Biochemist: Our target is a DUF4253 domain-containing protein from Cyanophyceae, and the binder is a 64-residue minibinder. Everything we say about structure and binding here is inferred by computation; none of it has been observed in an experiment.
Target sequence: MNYDEAILKIRELGTNGCNYDVSTDDVLAKLDEWSLKIKFEVLEVTQDSVTIHFQTLPKDTAKFAEEIYQFCPDTVDQHFGCFDEMIESFTEADEDIPEDVYQLIEGVDFSDENYGLILLERALKIDGHVQLWWD
Starting binder: DRRLRFLAITAGILKKRRVPRNVRRVVERIEELLERREEAGSPAFKAEAERLFRLIIRWLRGGR

The two are predicted to dock like this:
């Protein structure tokens, strides 16, 4: 959906991350801030999530990933920071890891306490997709 | 069946977590599929298992 449609839907639904003190106005303000410097498309809006395709990225992608984590902790805490357990399910099932998953995890040290943030940055650089979801 | 084992293990992991509603729905569909595992030879069963596998992979890549 285009930007104006996304803003209207966010207001209509009252999209927020209230458990993290992220109001609907905070969500709208963050998108406005990003829109000044980054090209992106909003793919989906729900009452507690915004799914984004970033078509361009800031120069410092590591810093941008940290900004996303600070704004929406569940991008790491409930997703990319939990990948070690998810990858083990392939091994336990004797299932080959698909190439598109391997692209993301290749060479990652899962003992590194920051591996989830590294994976978030990679996902941004490879696909530009992120679901901002607040539990 | 490796695919079905993967889906079962993955659903078990995700049931213990808080996940977005779209992912919760995928987990529920996996559980419904597993209740019908005696139908595993049917093309419809295999197609649904493949679809659910691909939905999990897309979510892993960025929460699509």
How does the starting design sit?

Structural biologist: In the model, helices 1 and 3 carry most of the interface. Binder residues Phe6, Ile9, Phe53, Ile57 and Leu60 cover a greasy patch around the target's Phe83, Met86, Phe90 and Val101. Arginines surround it: Arg2 and Arg3 pair with target Asp94 and Glu95, Arg17 with Glu85, Arg18 with Asp135 and Arg61 with Asp127. Pro20, in a loop, rests against target Gln131 and Trp133.

Biochemist: Round one puts histidine in place of Phe6, glutamate in place of Arg17 and alanine in place of Arg21. Does the binder attach better than before?

Structural biologist: No, it is predicted to attach far less well, and the model finds no dependable placement. Phe6 had packed on target Ser89, Phe90 and Glu95, while Arg17 paired with Glu85. Glutamate there would probably repel that acid. Arg21 had no steady contact, but the three changes can't be separated.

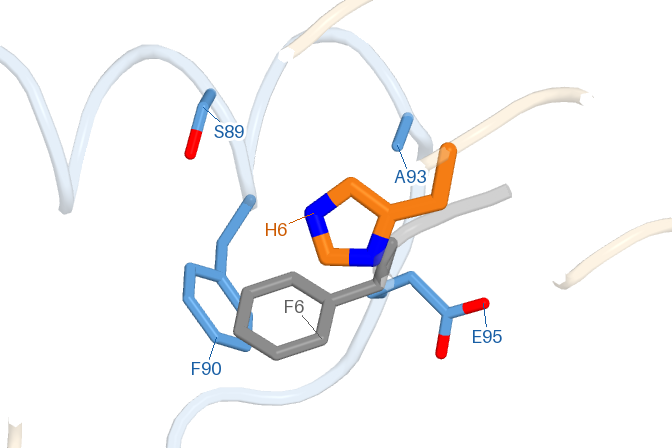
Histidine (orange) in place of Phe6 (gray), near the target's Ser89, Phe90, Ala93 and Glu95 (blue). The close-ups each come from a single predicted structure, whose polar contacts are dashed; the text counts only contacts that most of the models share.

Biochemist: Back to the starting design, then. With phenylalanine in place of Arg5, tyrosine in place of Phe6 and asparagine in place of Arg21, is the variant a stronger or weaker binder than the current lead?

Structural biologist: Much weaker, by prediction, again with no reliable placement. Arg5 had lain against target Ala93, with acids close by. Losing its positive charge may hurt, but Phe6 changes too, so the blame stays shared.

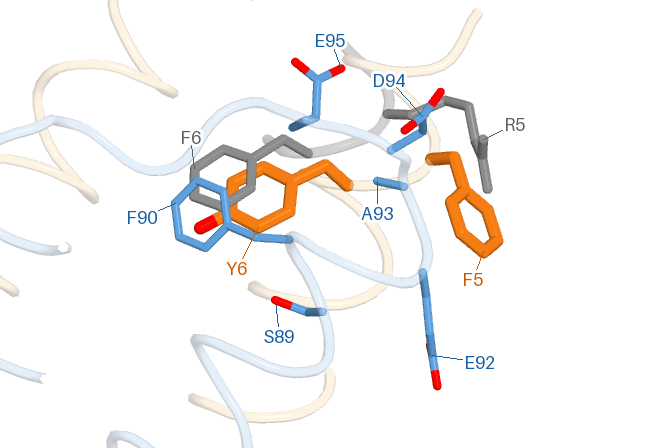
Phenylalanine in place of Arg5 and tyrosine in place of Phe6, near target residues Ser89, Phe90, Glu92, Ala93, Asp94 and Glu95.

Biochemist: Verdict on methionine in place of Pro20, alone?

Structural biologist: Strongly detrimental, the model says. Pro20 packs on target Gln131 and Trp133, and with methionine the predicted complex falls apart. This is a single replacement, so the effect belongs to this position. Perhaps the loop needs proline's rigidity.

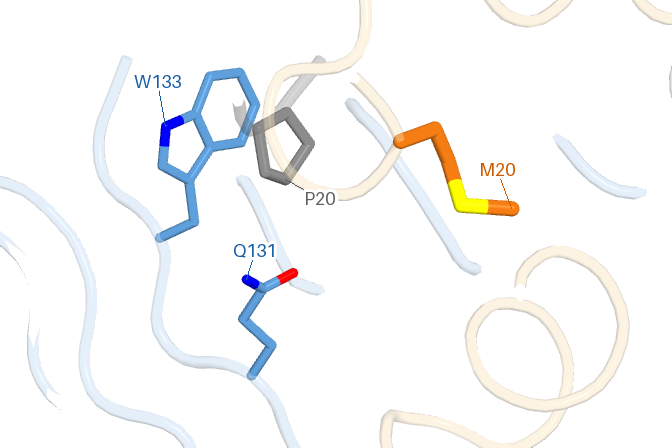
Methionine in place of Pro20, laid onto the earlier design's pose, beside target Gln131 and Trp133.

Biochemist: The lead is unchanged. Could you say whether lysine in place of Arg5 makes the binder attach better?

Structural biologist: No, about as before, by prediction. Lysine still packs on target Ala93 and gains a hydrogen bond to the backbone of Glu92. It also keeps the positive charge, which probably explains why the change is tolerated.

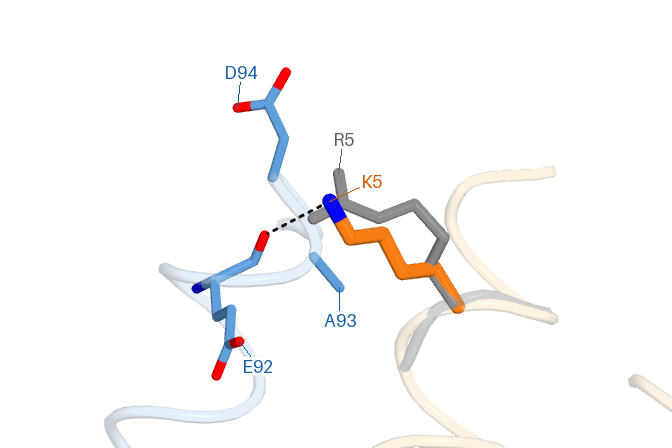
Lysine in place of Arg5, near target Glu92, Ala93 and Asp94.

Biochemist: Next, alanine in place of Ile9, valine in place of Ile13 and leucine in place of Gly41. Stronger or weaker than the current lead?

Structural biologist: Weaker, according to the model. Ile9 had packed on target Ser89, Glu92 and Ala93; alanine reaches only Ser89. Val13 holds Glu85 and adds Met86, and position 41 touches nothing steadily either way. The smaller side chain at position 9 is a plausible cause, though not an isolated one.

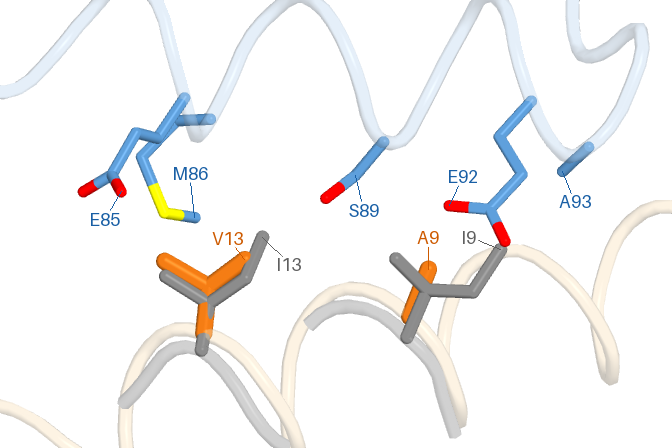
Alanine in place of Ile9 and valine in place of Ile13, near target Glu85, Met86, Ser89, Glu92 and Ala93.

Biochemist: Verdict on aspartate in place of Phe6, phenylalanine in place of Ile57 and serine in place of Gly62?

Structural biologist: Strongly detrimental, as predicted, with the placement lost. Phe6 and Ile57 both pack on target Phe90, and Gly62 shares a backbone-to-backbone hydrogen bond with Gln131. A charged aspartate suits a greasy contact poorly and sits near target Glu95, but all three sites were disturbed at once.

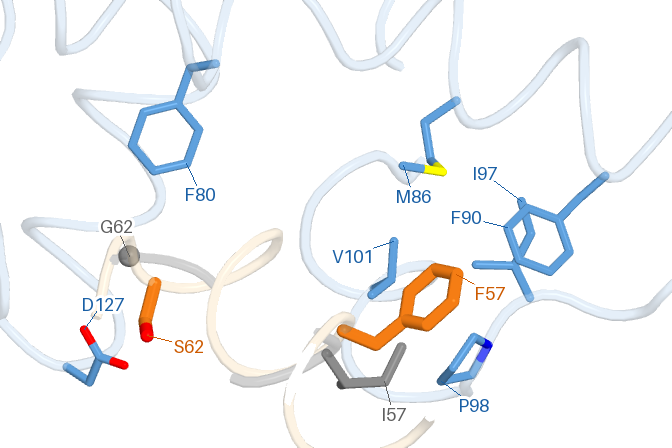
Phenylalanine in place of Ile57 and serine in place of Gly62, near target Phe80, Met86, Phe90, Ile97, Pro98, Val101 and Asp127.

Biochemist: Still the starting design. Does histidine in place of Phe53 improve attachment?

Structural biologist: No, it is predicted to hold about as well as before. Phe53 packed on target Phe90, Glu95 and Pro98; histidine keeps no steady contact. Meanwhile Arg5 takes over the salt bridge to Glu95 that Arg3 had made, and Phe6 reaches Pro98. Those gains may offset the losses.

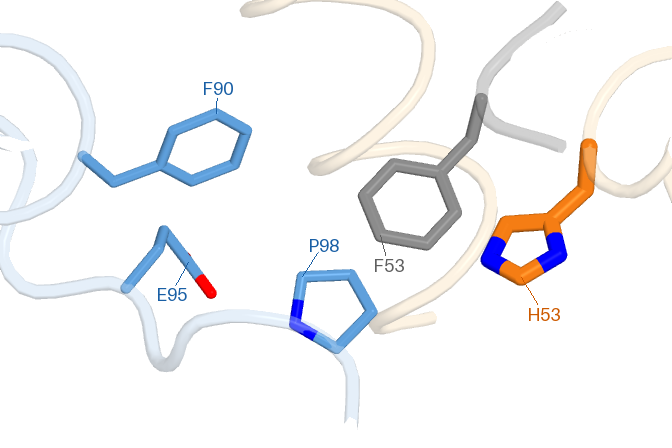
Histidine in place of Phe53, near target Phe90, Glu95 and Pro98.

Biochemist: With glutamate in place of Pro43, on helix 3, is the binder stronger or weaker than the current lead?

Structural biologist: Neither; the two are predicted to be about on par. Position 43 has no steady target contact before or after. Arg17 gains a hydrogen bond to the backbone of target Gln78, with no evident benefit overall.

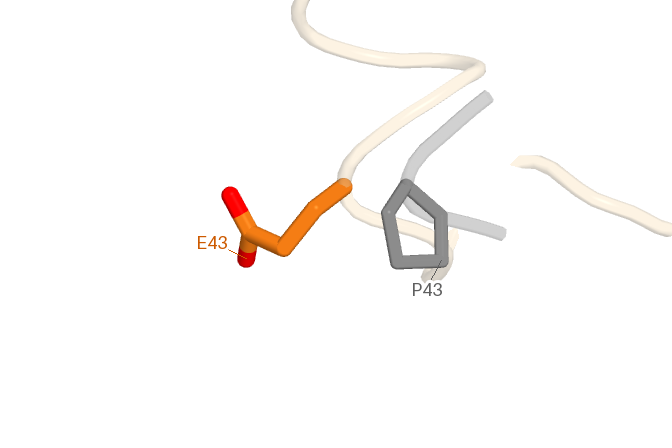
Glutamate in place of Pro43, with no target residue close enough to be drawn.

Biochemist: Verdict on isoleucine in place of Val23 together with tyrosine in place of Phe53?

Structural biologist: Beneficial, by prediction, so both replacements carry forward. Tyr53 only grazes target Pro98, and Ile23 has no steady contact. Arg5 again takes over the pairing with Glu95, but histidine at 53 brought the same exchange without a gain. The contacts therefore don't explain the improvement, nor say which replacement matters.

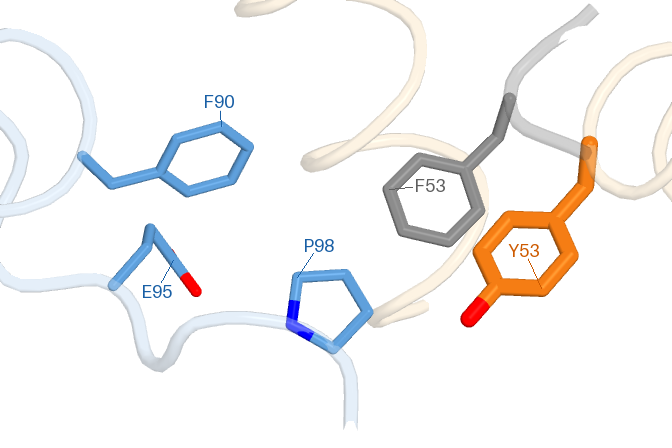
Tyrosine in place of Phe53, near target Phe90, Glu95 and Pro98.

Biochemist: On that new lead, does leucine in place of Ile57 help the binder attach?

Structural biologist: No, about as before, in the model. Both side chains pack on target Pro98 and Asp100. They are similar in size and equally greasy, which fits the level result.

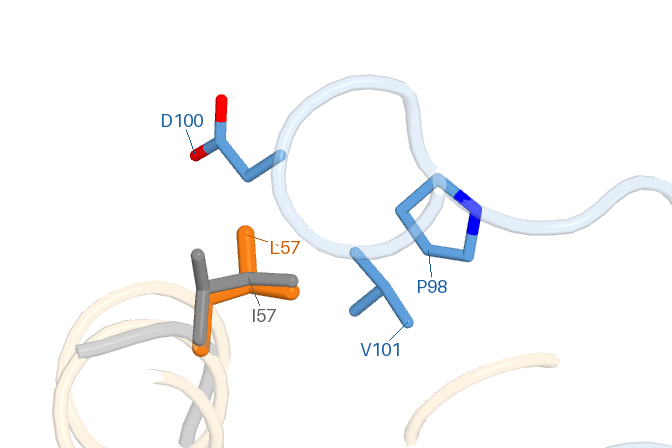
Leucine in place of Ile57, near target Pro98, Asp100 and Val101.

Biochemist: Now valine in place of Ile9, glutamine in place of Arg17 and phenylalanine in place of Pro20. Stronger or weaker than the current lead?

Structural biologist: Much weaker, by prediction, and the binder adopts a different pose. Val9 loses target Phe90, Ala93 and Glu95. Gln17 gives up Arg17's hydrogen bond to the backbone of Gln78, and Phe20 leaves Trp133 for Gln78. Replacing Pro20 is a likely contributor, given the methionine result, but its share is unknown.

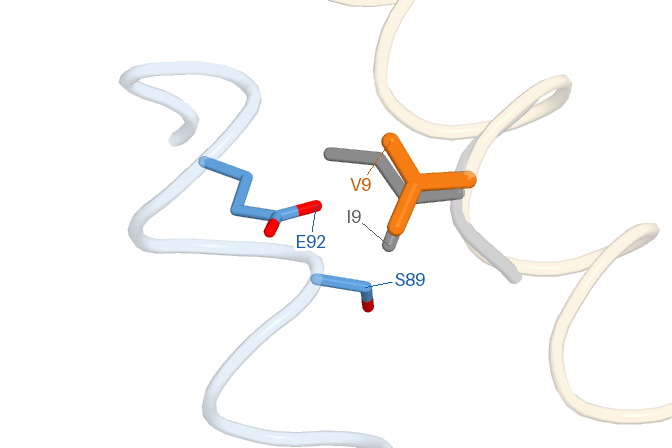
Valine in place of Ile9, with the old binder laid onto the new pose, near target Ser89 and Glu92.

Biochemist: Verdict on tyrosine in place of Arg17 and histidine in place of Trp59?

Structural biologist: Strongly detrimental, as modelled. Tyr17 still packs on target Cys82 and bonds to Glu85, but loses the backbone of Gln78. His59 keeps its contacts with target His79 but loses a hydrogen bond to Gln131. Elsewhere, Arg5 gives up Glu95. These losses look modest for so large a drop, so the explanation is incomplete.

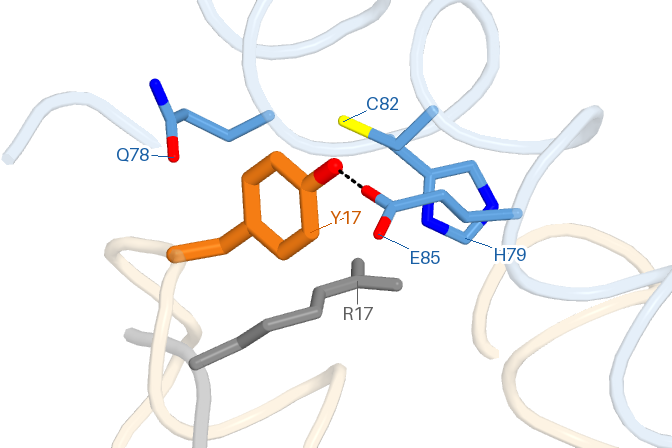
Tyrosine in place of Arg17, near target Gln78, His79, Cys82 and Glu85.

Biochemist: The lead stays put. Does glutamate in place of Gly63 make it attach better?

Structural biologist: No, it is predicted to attach less well. Gly63 only skims target Thr51 and His129. Glutamate packs on His129 but brings its negative charge close to Asp127, and that repulsion is the probable cost.

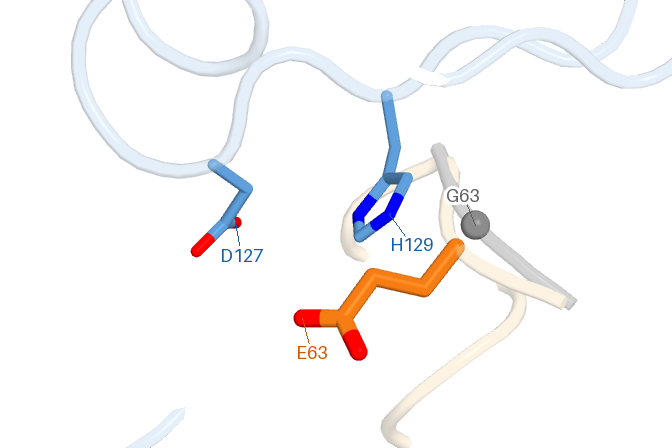
Glutamate in place of Gly63, near target Asp127 and His129.

Biochemist: With tryptophan in place of Arg61, is the binder stronger or weaker than the current lead?

Structural biologist: Stronger, by prediction, so Trp61 joins the lead. Arg61 had a salt bridge to target Asp127 and hydrogen bonds to Gln103 and the backbone of Asp100. The pose shifts, and Trp61 packs on Phe83, Met86, Phe90 and Val101 instead. A large aromatic side chain plausibly suits that greasy surface better than a charged one.

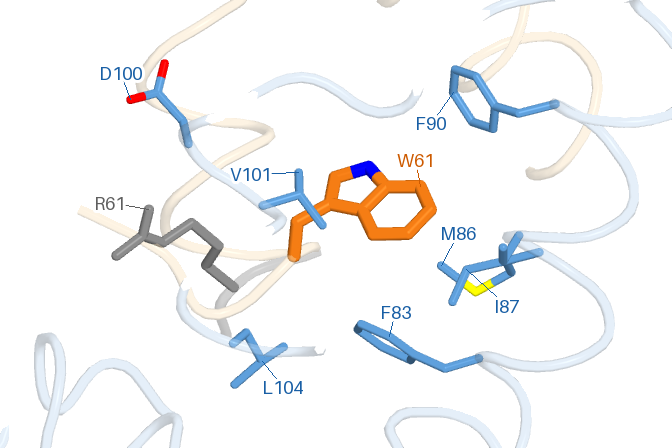
Tryptophan in place of Arg61, near target Phe83, Met86, Ile87, Phe90, Asp100, Val101 and Leu104.

Biochemist: Verdict on leucine in place of Val19, proline in place of Gly41 and glutamate in place of Leu55?

Structural biologist: Beneficial, the model suggests, and all three are kept. Yet Leu19 merely grazes target Trp133, as Val19 did, and positions 41 and 55 make no steady contact. The pose shifts: Trp59 regains target His79 and Ile13 regains Glu85, while Asn22, Arg25 and Arg54 lose polar contacts. The contacts don't settle why it improves, or which replacement helps.

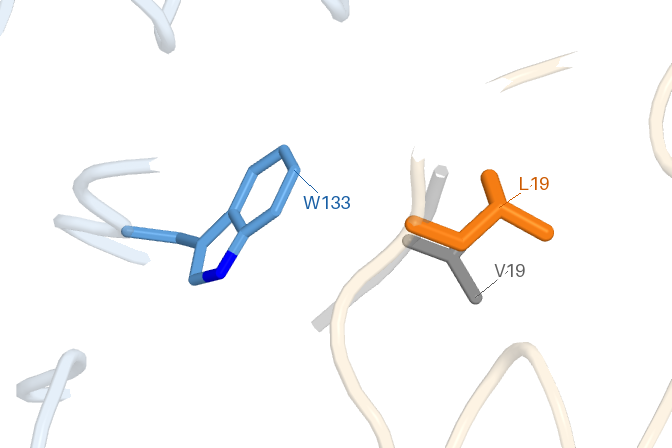
Leucine in place of Val19, near target Trp133.

Biochemist: On this lead, does glutamine in place of Arg17 alone improve attachment?

Structural biologist: No, it is predicted to attach less well. Arg17 packs on target Cys82 and hydrogen-bonds to the backbone of Gln78; Gln17 only brushes both. Glutamine is shorter and uncharged, which probably explains the loss.

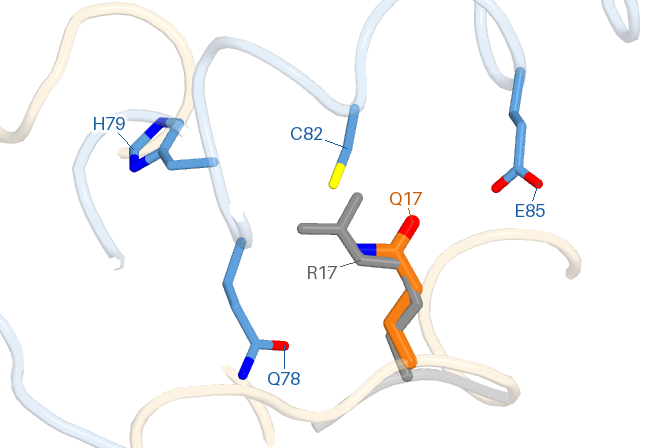
Glutamine in place of Arg17, near target Gln78, His79, Cys82 and Glu85.

Biochemist: So which design stands at the end?

Structural biologist: The one carrying Leu19, Ile23, Pro41, Tyr53, Glu55 and Trp61, predicted to bind far better than the start.
Final binder: DRRLRFLAITAGILKKRRLPRNIRRVVERIEELLERREEAPSPAFKAEAERLYREIIRWLWGGR

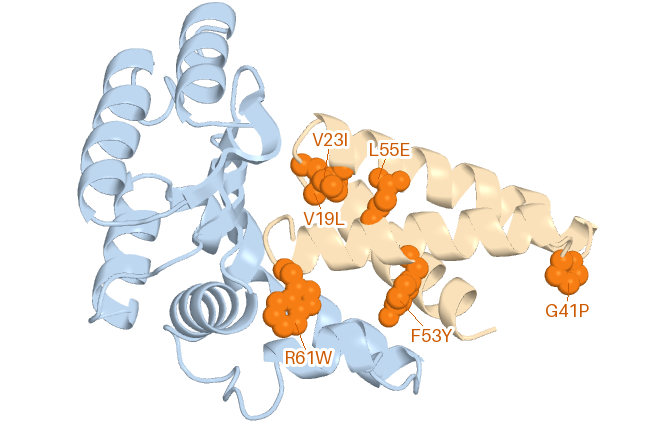
The whole final complex, target in pale blue and binder in pale orange, with side chains that differ from the start as orange spheres.

Biochemist: What does this target want from a binder?

Structural biologist: The predictions favor a greasy core ringed by positive charge. At position 61, they favor a large aromatic: in the final model Trp61 packs around target Leu104, Ala123 and Ile126. Position 57 accepts isoleucine or leucine. Phe6 and Ile9 are best left alone, though their replacements were only tried in company.

Around the core, a positive charge at position 5 suits target Glu95, and arginine at 17 is worth keeping, since glutamine alone costs binding in the model. Pro20 also looks essential against Trp133. Position 53 is forgiving.

Avoid adding acids beside the target's own, as at position 63 near Asp127. And remember that some predicted gains came from replacements that barely touch the target, so contacts alone don't tell the whole story.